Nanobody recognition of a DUF3343 protein from Megasphaera

A phenylalanine on a β-strand marks the site considered here, on a DUF3343 domain-containing protein from Megasphaera. Around it lie a helix bearing threonine and methionine, a serine-cysteine-glycine loop, a proline and several arginines. The binder is a 123-residue nanobody.

Target sequence: MTERYGLILFPETREAMTAEKEGRAHGLSVRIVPTPGKLVASCGFSLRYDLTGEDELYQFLQHLSVRTDGWYHASRQGLRTDYERWK

Starting nanobody: QVQLQESGGGLVQAGGSLRLSCAASGQGSRIIDMGWFRQAPGKEREFVALIDWKAGSPYYADSVQGRFTISRDNAETTVYLQMNSLKPEDTAVYYCAALAINKDNGRERDVYWGQGTQVTVSS

Modelled complex:
Amino acid sequence: MTERYGLILFPETREAMTAEKEGRAHGLSVRIVPTPGKLVASCGFSLRYDLTGEDELYQFLQHLSVRTDGWYHASRQGLRTDYERWK
Amino acid sequence: QVQLQESGGGLVQAGGSLRLSCAASGQGSRIIDMGWFRQAPGKEREFVALIDWKAGSPYYADSVQGRFTISRDNAETTVYLQMNSLKPEDTAVYYCAALAINKDNGRERDVYWGQGTQVTVSS
Repeated sequence: MTERYGLILFPETREAMTAEKEGRAHGLSVRIVPTPGKLVASCGFSLRYDLTGEDELYQFLQHLSVRTDGWYHASRQGLRTDYERWK
Repeated sequence: QVQLQESGGGLVQAGGSLRLSCAASGQGSRIIDMGWFRQAPGKEREFVALIDWKAGSPYYADSVQGRFTISRDNAETTVYLQMNSLKPEDTAVYYCAALAINKDNGRERDVYWGQGTQVTVSS
């Protein structure tokens, strides 16, 4: 079974935590997860989100001027996950 | 490489308290962040609390804000989670997590996990 979801990387841990708090307060489905080891990142924590709300989340974080370090689409099959950069 | 050892889990009645500890050890790595995640049966692992090691700033999931306190001991490279006013919903395996950078490579960042410690809150 293939699982699909979004992943946002951030330049600092505090940015990731702010994004989760503000996104959840706005009713968006987001949660903090460890940054996958496959991705080169400035901090070890990232934000996972449901792809169905991607456009709303993207515009919301842009409006808040939250800094991000890449948006990815993940495809997970068992223990293997592939990442493709979206923005 | 970083090795993480959790302790302090157990069985406690609702309204009670527990204090978790996590000690980091190992060579060739520098700790950048440390914190706690938890996983209840049948659920995905979720963020609980973390501390930015350089700034010492704590951050908490909304579900534990005001009840849990994360703290650190720089000399021992140890993080603590004081859990007060425990609820049955807090029942989970609690995992220590650390972000570290490899001193030999200087570029790769990895997240290390402990074995987990069971916390059970009876109603």

Every structure and effect reported here comes from computational prediction of the interface, not from measurement. Numbering runs sequentially along each chain and follows no antibody scheme.

At the outset, the binder's framework residues Phe37, Phe47 and Trp113 together cover target Met17, Ile32, Pro34 and Phe45, while its Glu44 pairs with target Arg31 and Arg48. Its variable loops, CDR1 to CDR3, reach the target's helix and loop. All substitutions are in the binder, and each step is compared with the working design, the best so far.

1. For Asp33Gln, Trp53Phe and Leu99Lys, the predicted change in binding is a decrease. Beforehand, Asp33 in CDR1 hydrogen-bonds to target Thr13 and lies against Phe45, Leu99 in CDR3 rests on target Gly44, and Trp53 in CDR2 has no lasting contact. The variant cannot be placed reliably on the target, and no single substitution can be blamed. The starting design stays.

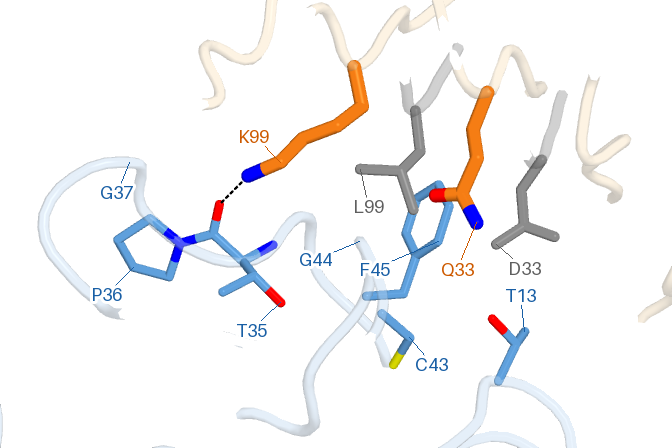
Leu99Lys and Asp33Gln near target Thr13, Gly44 and Phe45, with old side chains gray, new ones orange and target residues blue. Here and below, any dashes link polar atoms that lie close in one sampled model; only those that persist from model to model count as bonds in the text.

2. With Asp33Ile, Leu50Thr and Tyr59Leu, the binder is predicted to bind less tightly. In CDR2, Leu50 and Tyr59 both cover target Met17, and Leu50 also meets target Thr13 and Phase45. Shrinking both while removing the Asp33 hydrogen bond may cost too much, but no dependable pose emerges to confirm this. The set is dropped.

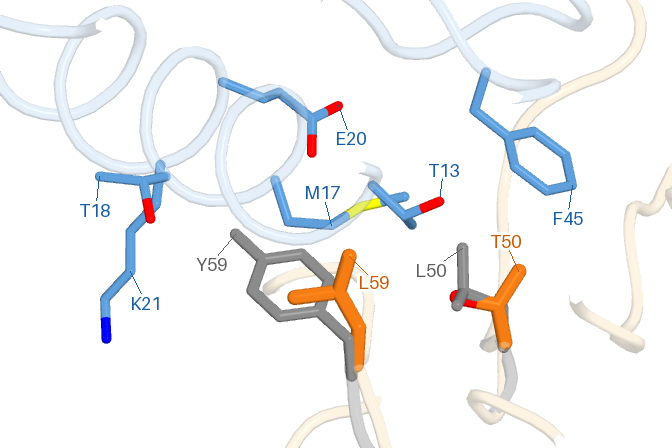
Tyr59Leu and Leu50Thr, laid onto the earlier pose, beside target Thr13, Met17 and Phe45.

3. Grafting Leu99Asp onto the working design improves its predicted grip. Where leucine simply leans on target Gly44, aspartate hydrogen-bonds to the backbone. Glycine leaves its backbone accessible, so a polar partner plausibly suits it better than a hydrocarbon. Elsewhere, binder Asp62 gains a salt bridge to target Arg24, while binder Glu44 loses its packing against target Arg31. Asp99 is carried forward.

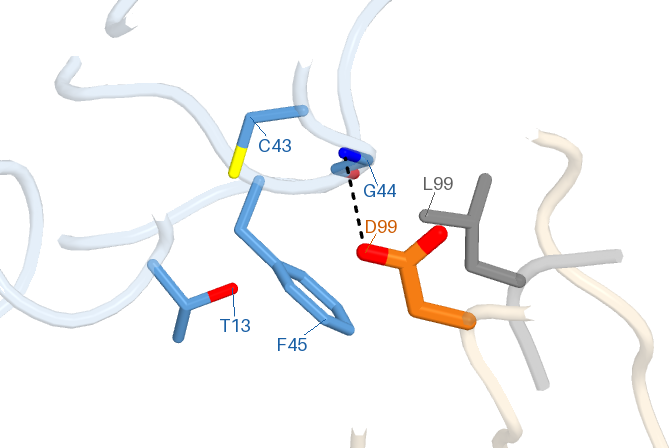
Leu99Asp with target Thr13, Cys43, Gly44 and Phe45.

4. Against the working design, the Leu50Val variant loses on predicted affinity. Valine still touches target Met17 and Phe45, and binder Arg109 adds a contact with target Cys43. The shorter side chain, branched closer to the backbone, probably fits the nonpolar space less well. Leu50 stays.

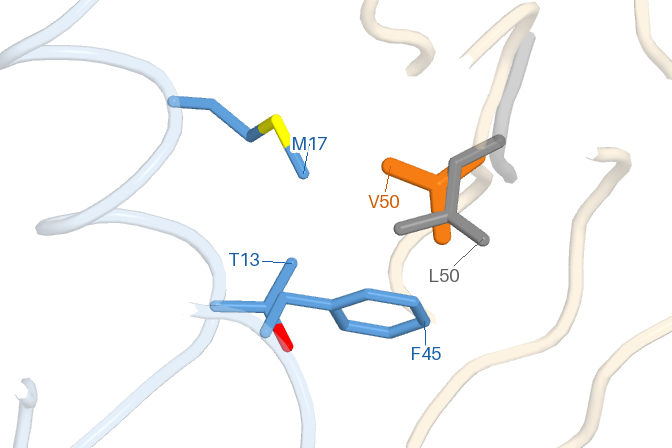
Leu50Val with target Thr13, Met17 and Phe45.

5. Modelled together, Leu50Phe, Tyr59Leu and Asp99Glu appear to impair binding. Phe50 keeps the partners of leucine, Leu59 reaches target Arg14 as well as Met17, and Glu99 retains the bond to target Gly44 while touching Cys43. Packing spreads elsewhere too, but binder Asp62 loses its salt bridge to target Arg24. Wider contact need not mean better fit, and the set is discarded.

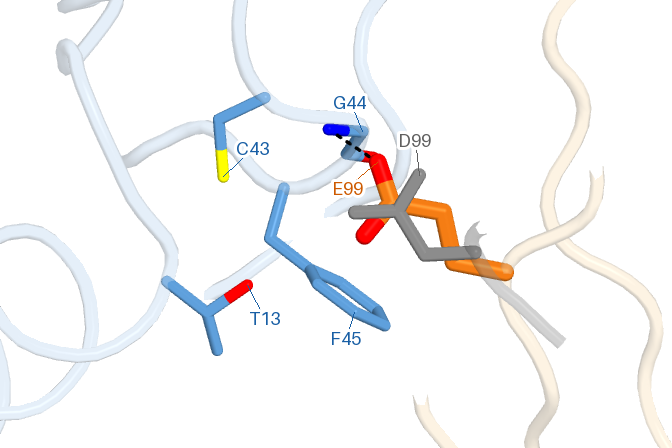
Asp99Glu beside target Cys43, Gly44 and Phe45.

6. Swapping in Ile32Ala, Asp33Pro and Ala55Val is expected to give a weaker binder. Position 32 in CDR1 stays clear of the target, and Val55 in CDR2 newly grazes target Arg14. Proline cannot reproduce the aspartate's hydrogen bond and only brushes target Thr13 and Phe45. The pose shifts, perhaps because proline constrains the loop, and none of these substitutions is kept.

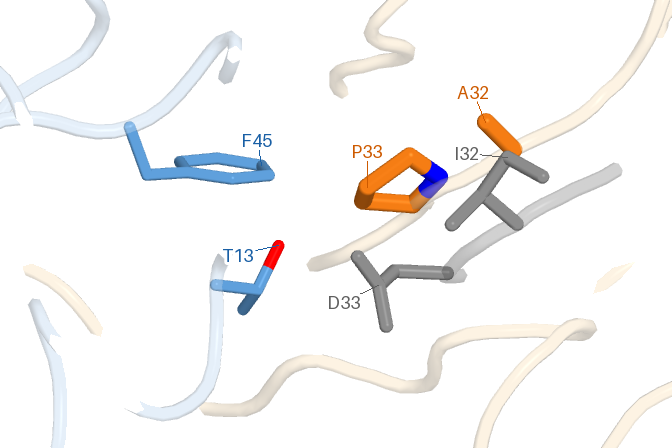
Asp33Pro and Ile32Ala with target Thr13 and Phe45.

7. For Leu50Tyr, Tyr59Lys and Arg109Glu, the computed change in binding is a large decrease. The set puts polar groups where the binder covers target Met17. It also reverses the charge of Arg109 in CDR3, which hydrogen-bonds to the backbone of target Ser42. Either could be costly, but the variant has no trustworthy pose to inspect and is set aside.

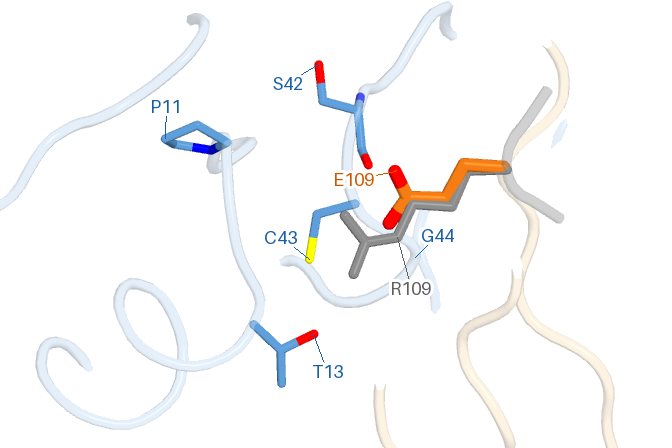
Arg109Glu near target Ser42, Cys43 and Gly44.

8. With Leu50Ile, the binder is predicted to hold the target less tightly. Isoleucine keeps the contacts with target Met17 and Phe45, and binder Phe37 gains one with target Ile32. Since leucine and isoleucine match in size and are similarly hydrophobic, shape is the likely difference. Leucine is retained.

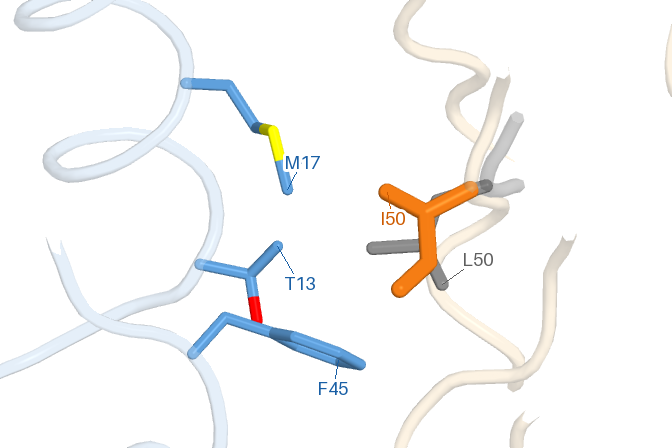
Leu50Ile with target Thr13, Met17 and Phe45.

9. Introducing Tyr59Asp, Asp99Ser and Arg109His greatly loosens the predicted grip. The original residues engage target Met17, Gly44 and Ser42 respectively, whereas the variant's placement is too uncertain to assign contacts. A charge beside methionine and the loss of the carboxylate at 99 are both plausible penalties. The working design stands.

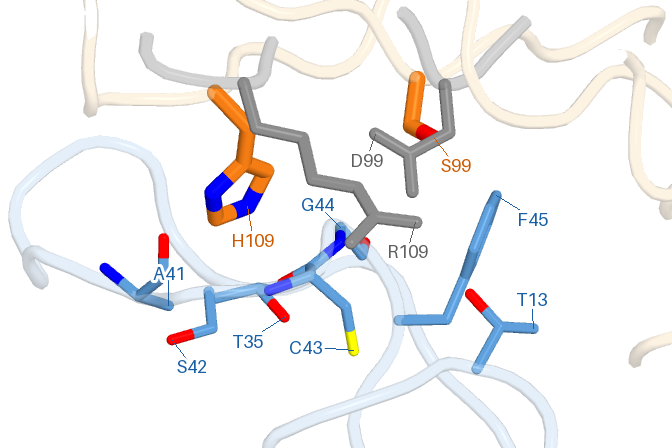
Arg109His and Asp99Ser near target Ser42, Gly44 and Phe45.

10. Against the working design, the variant with Asp99Glu, Glu108Val and Arg109Gly wins on predicted affinity. The longer Glu99 keeps the bond to target Gly44, adds one to Thr13 and lies against Phe45. Gly109 gives up the arginine's hydrogen bond and merely skims the target loop, while previously unengaged position 108 now sets valine against target Ser42. Binder Val111 also reaches target Phe45, although binder Asp33 loses packing against Thr13. CDR3 seems to resettle as a unit, and all three substitutions are kept.

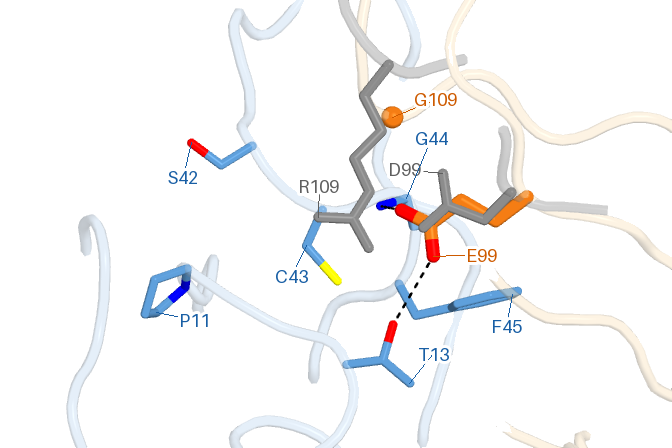
Asp99Glu and Arg109Gly with target Thr13, Ser42, Gly44 and Phe45.

11. The pair modelled here is Arg107Lys and Gly109Asp, and it appears to impair binding. Neither residue at 107 in CDR3 holds the target, and Asp109 loses the glycine's light touch on the target loop. Binder Glu44 also loses a salt bridge to target Arg76. Glycine may allow a turn that aspartate disfavors, but that substitution is not tested alone. Both are dropped.

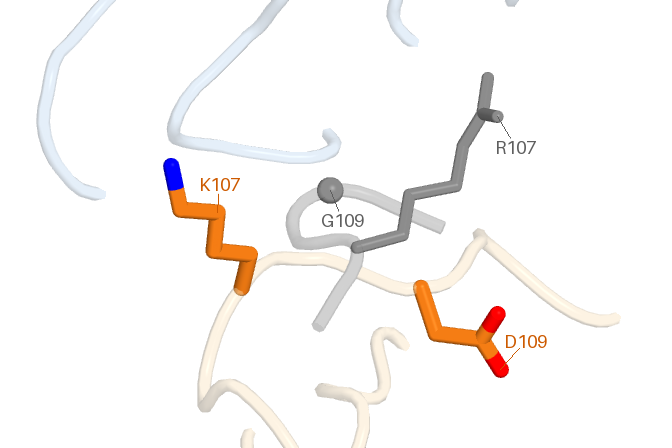
Gly109Asp and Arg107Lys, with the old binder laid onto the new pose and no target residue near enough to draw.

12. Swapping in Tyr59Ile and Val111Pro is expected to leave a far weaker binder. In the working design, Tyr59 lies across target Arg14 and Met17, and Val111 in CDR3 covers target Gly44 and Phase45. Removing the ring and restricting the backbone could disturb both patches, though no reliable pose is available to show it. Neither is adopted.

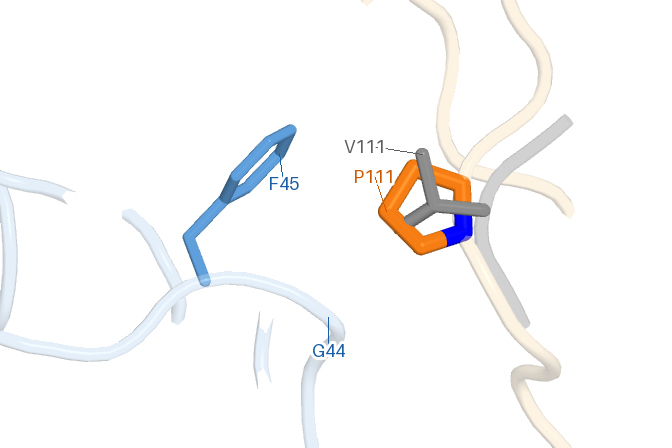
Val111Pro beside target Gly44 and Phe45.

13. For Leu50Ile with Val108Ser, predicted binding decreases. Ile50 again preserves contact with target Met17 and Phe45, while Ser108 trades packing against target Ser42 for a hydrogen bond to its backbone. Leu50Ile alone is unfavorable in step 8, so the serine need not be at fault. The pair is rejected.

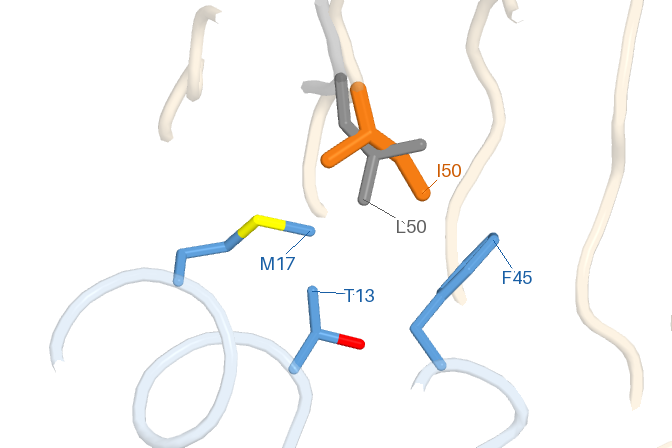
Leu50Ile among target Thr13, Met17 and Phe45.

14. With Asp33Phe, Glu99Ile and Val108Ser, the binder is computed to bind far less tightly. Phe33 spreads over target Thr13, Arg14 and Met17, Ile99 forfeits the glutamate's hydrogen bonds, and Ser108 now bonds to target Thr13 and Gly44. The pose moves, and binder Glu44 loses its salt bridges to target Arg31 and Arg48. The new contacts apparently fail to repay these losses, and the set is dropped.

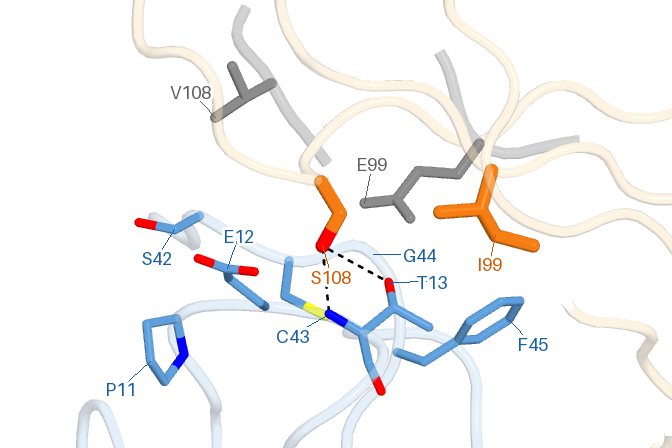
Glu99Ile and Val108Ser with target Thr13, Ser42, Gly44 and Phe45.

15. Grafting Asp33Val and Glu99Asp onto the working design improves its modelled grip. Val33 exchanges a hydrogen bond to target Thr13 for nonpolar contact with Thr13 and Phe45. Asp99 withdraws from those residues but keeps the bond to target Gly44. The pair may divide the work better, with a small hydrophobe by the ring and less negative charge crowded near the threonine. Both are carried forward.

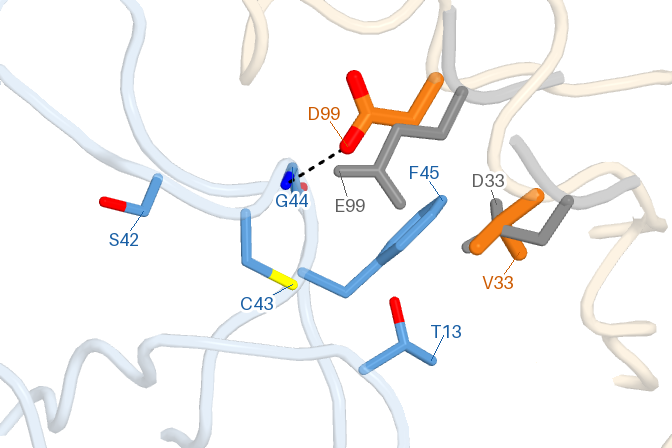
Glu99Asp and Asp33Val with target Thr13, Gly44 and Phe45.

16. When Asn102Ser is modelled, it appears to impair binding severely. Neither side chain at this CDR3 position makes a persistent target contact, so the contacts do not explain the result. Asparagine may support the loop's own shape, and it stays.

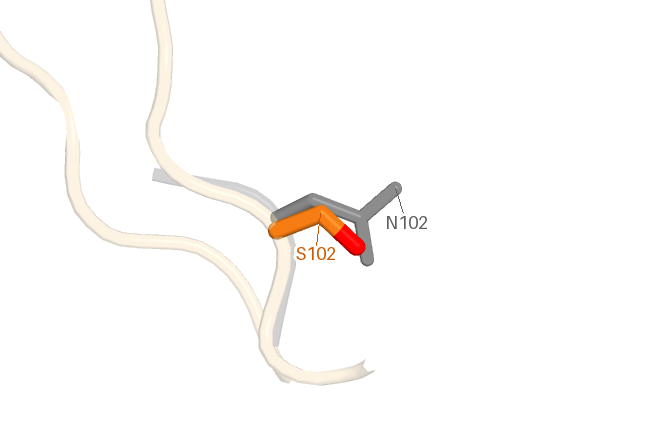
Asn102Ser, with no target residue close enough to draw.

17. Swapping in Ile32Tyr, Asp110Gln and Val111Leu is expected to give a stronger binder. Tyr32, like the isoleucine, has no stable target contact, and Gln110 in CDR3 loses a faint one with target Gly37. Leu111 keeps target Gly44 and Phase45 and extends to Pro34, while binder Leu50 regains target Thr13. Fuller nonpolar coverage is a reasonable explanation, though no substitution is isolated. All three are kept.

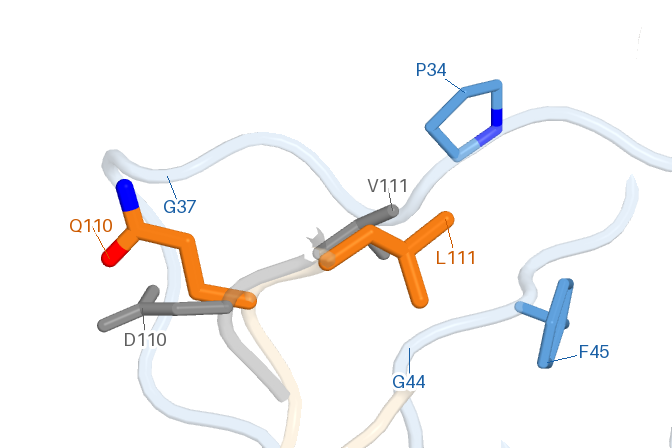
Val111Leu and Asp110Gln with target Pro34, Gly37, Gly44 and Phe45.

18. Against the working design, the Asp99Asn variant loses heavily on predicted affinity. Asparagine has nearly the same shape and still hydrogen-bonds to the backbone of target Gly44. The negative charge therefore seems important, perhaps because a carboxylate accepts that bond more strongly than an amide. Asp99 stays.

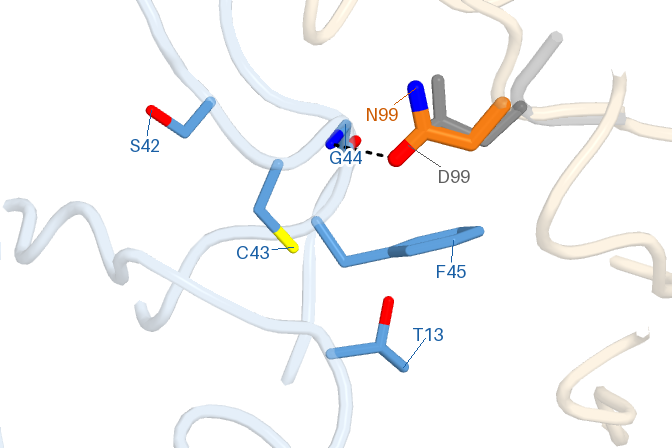
Asp99Asn beside target Ser42, Cys43, Gly44 and Phe45.

The best design is that of step 17, predicted to bind far better than the start. It carries Ile32Tyr, Asp33Val, Leu99Asp, Glu108Val, Arg109Gly, Asp110Gln and Val111Leu, and its interface is modelled with confidence.

Final nanobody: QVQLQESGGGLVQAGGSLRLSCAASGQGSRIYVMGWFRQAPGKEREFVALIDWKAGSPYYADSVQGRFTISRDNAETTVYLQMNSLKPEDTAVYYCAADAINKDNGRVGQLYWGQGTQVTVSS

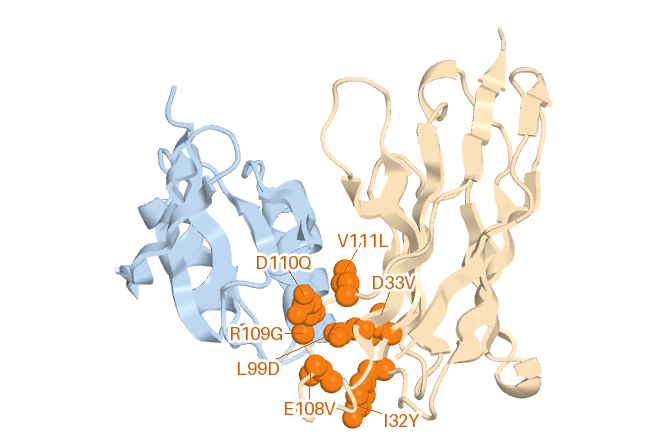
The whole final complex, with the target pale blue, the binder pale orange and side chains that differ from the start as orange spheres.

The predictions favor a closely fitted nonpolar cover over target Met17, Pro34 and Phe45, supplied by binder Val33, Phe37, Phe47, Leu50, Tyr59, Leu111 and Trp113. Position 50 prefers leucine to valine or isoleucine. At the target loop, they favor a carboxylate at binder position 99 facing the Gly44 backbone, with Val108 and Gly109 supported only as part of a combination. Binder Glu44 and Asp62 supply acidic partners for the target's arginines, though neither is varied.

The predictions argue against neutralizing position 99 and against serine in place of Asn102, despite its lack of direct contact. Replacing Tyr59, placing proline at 33 or 111, and putting an aromatic ring at 33 or 50 also look unfavorable, with less certainty because each occurs only alongside other substitutions.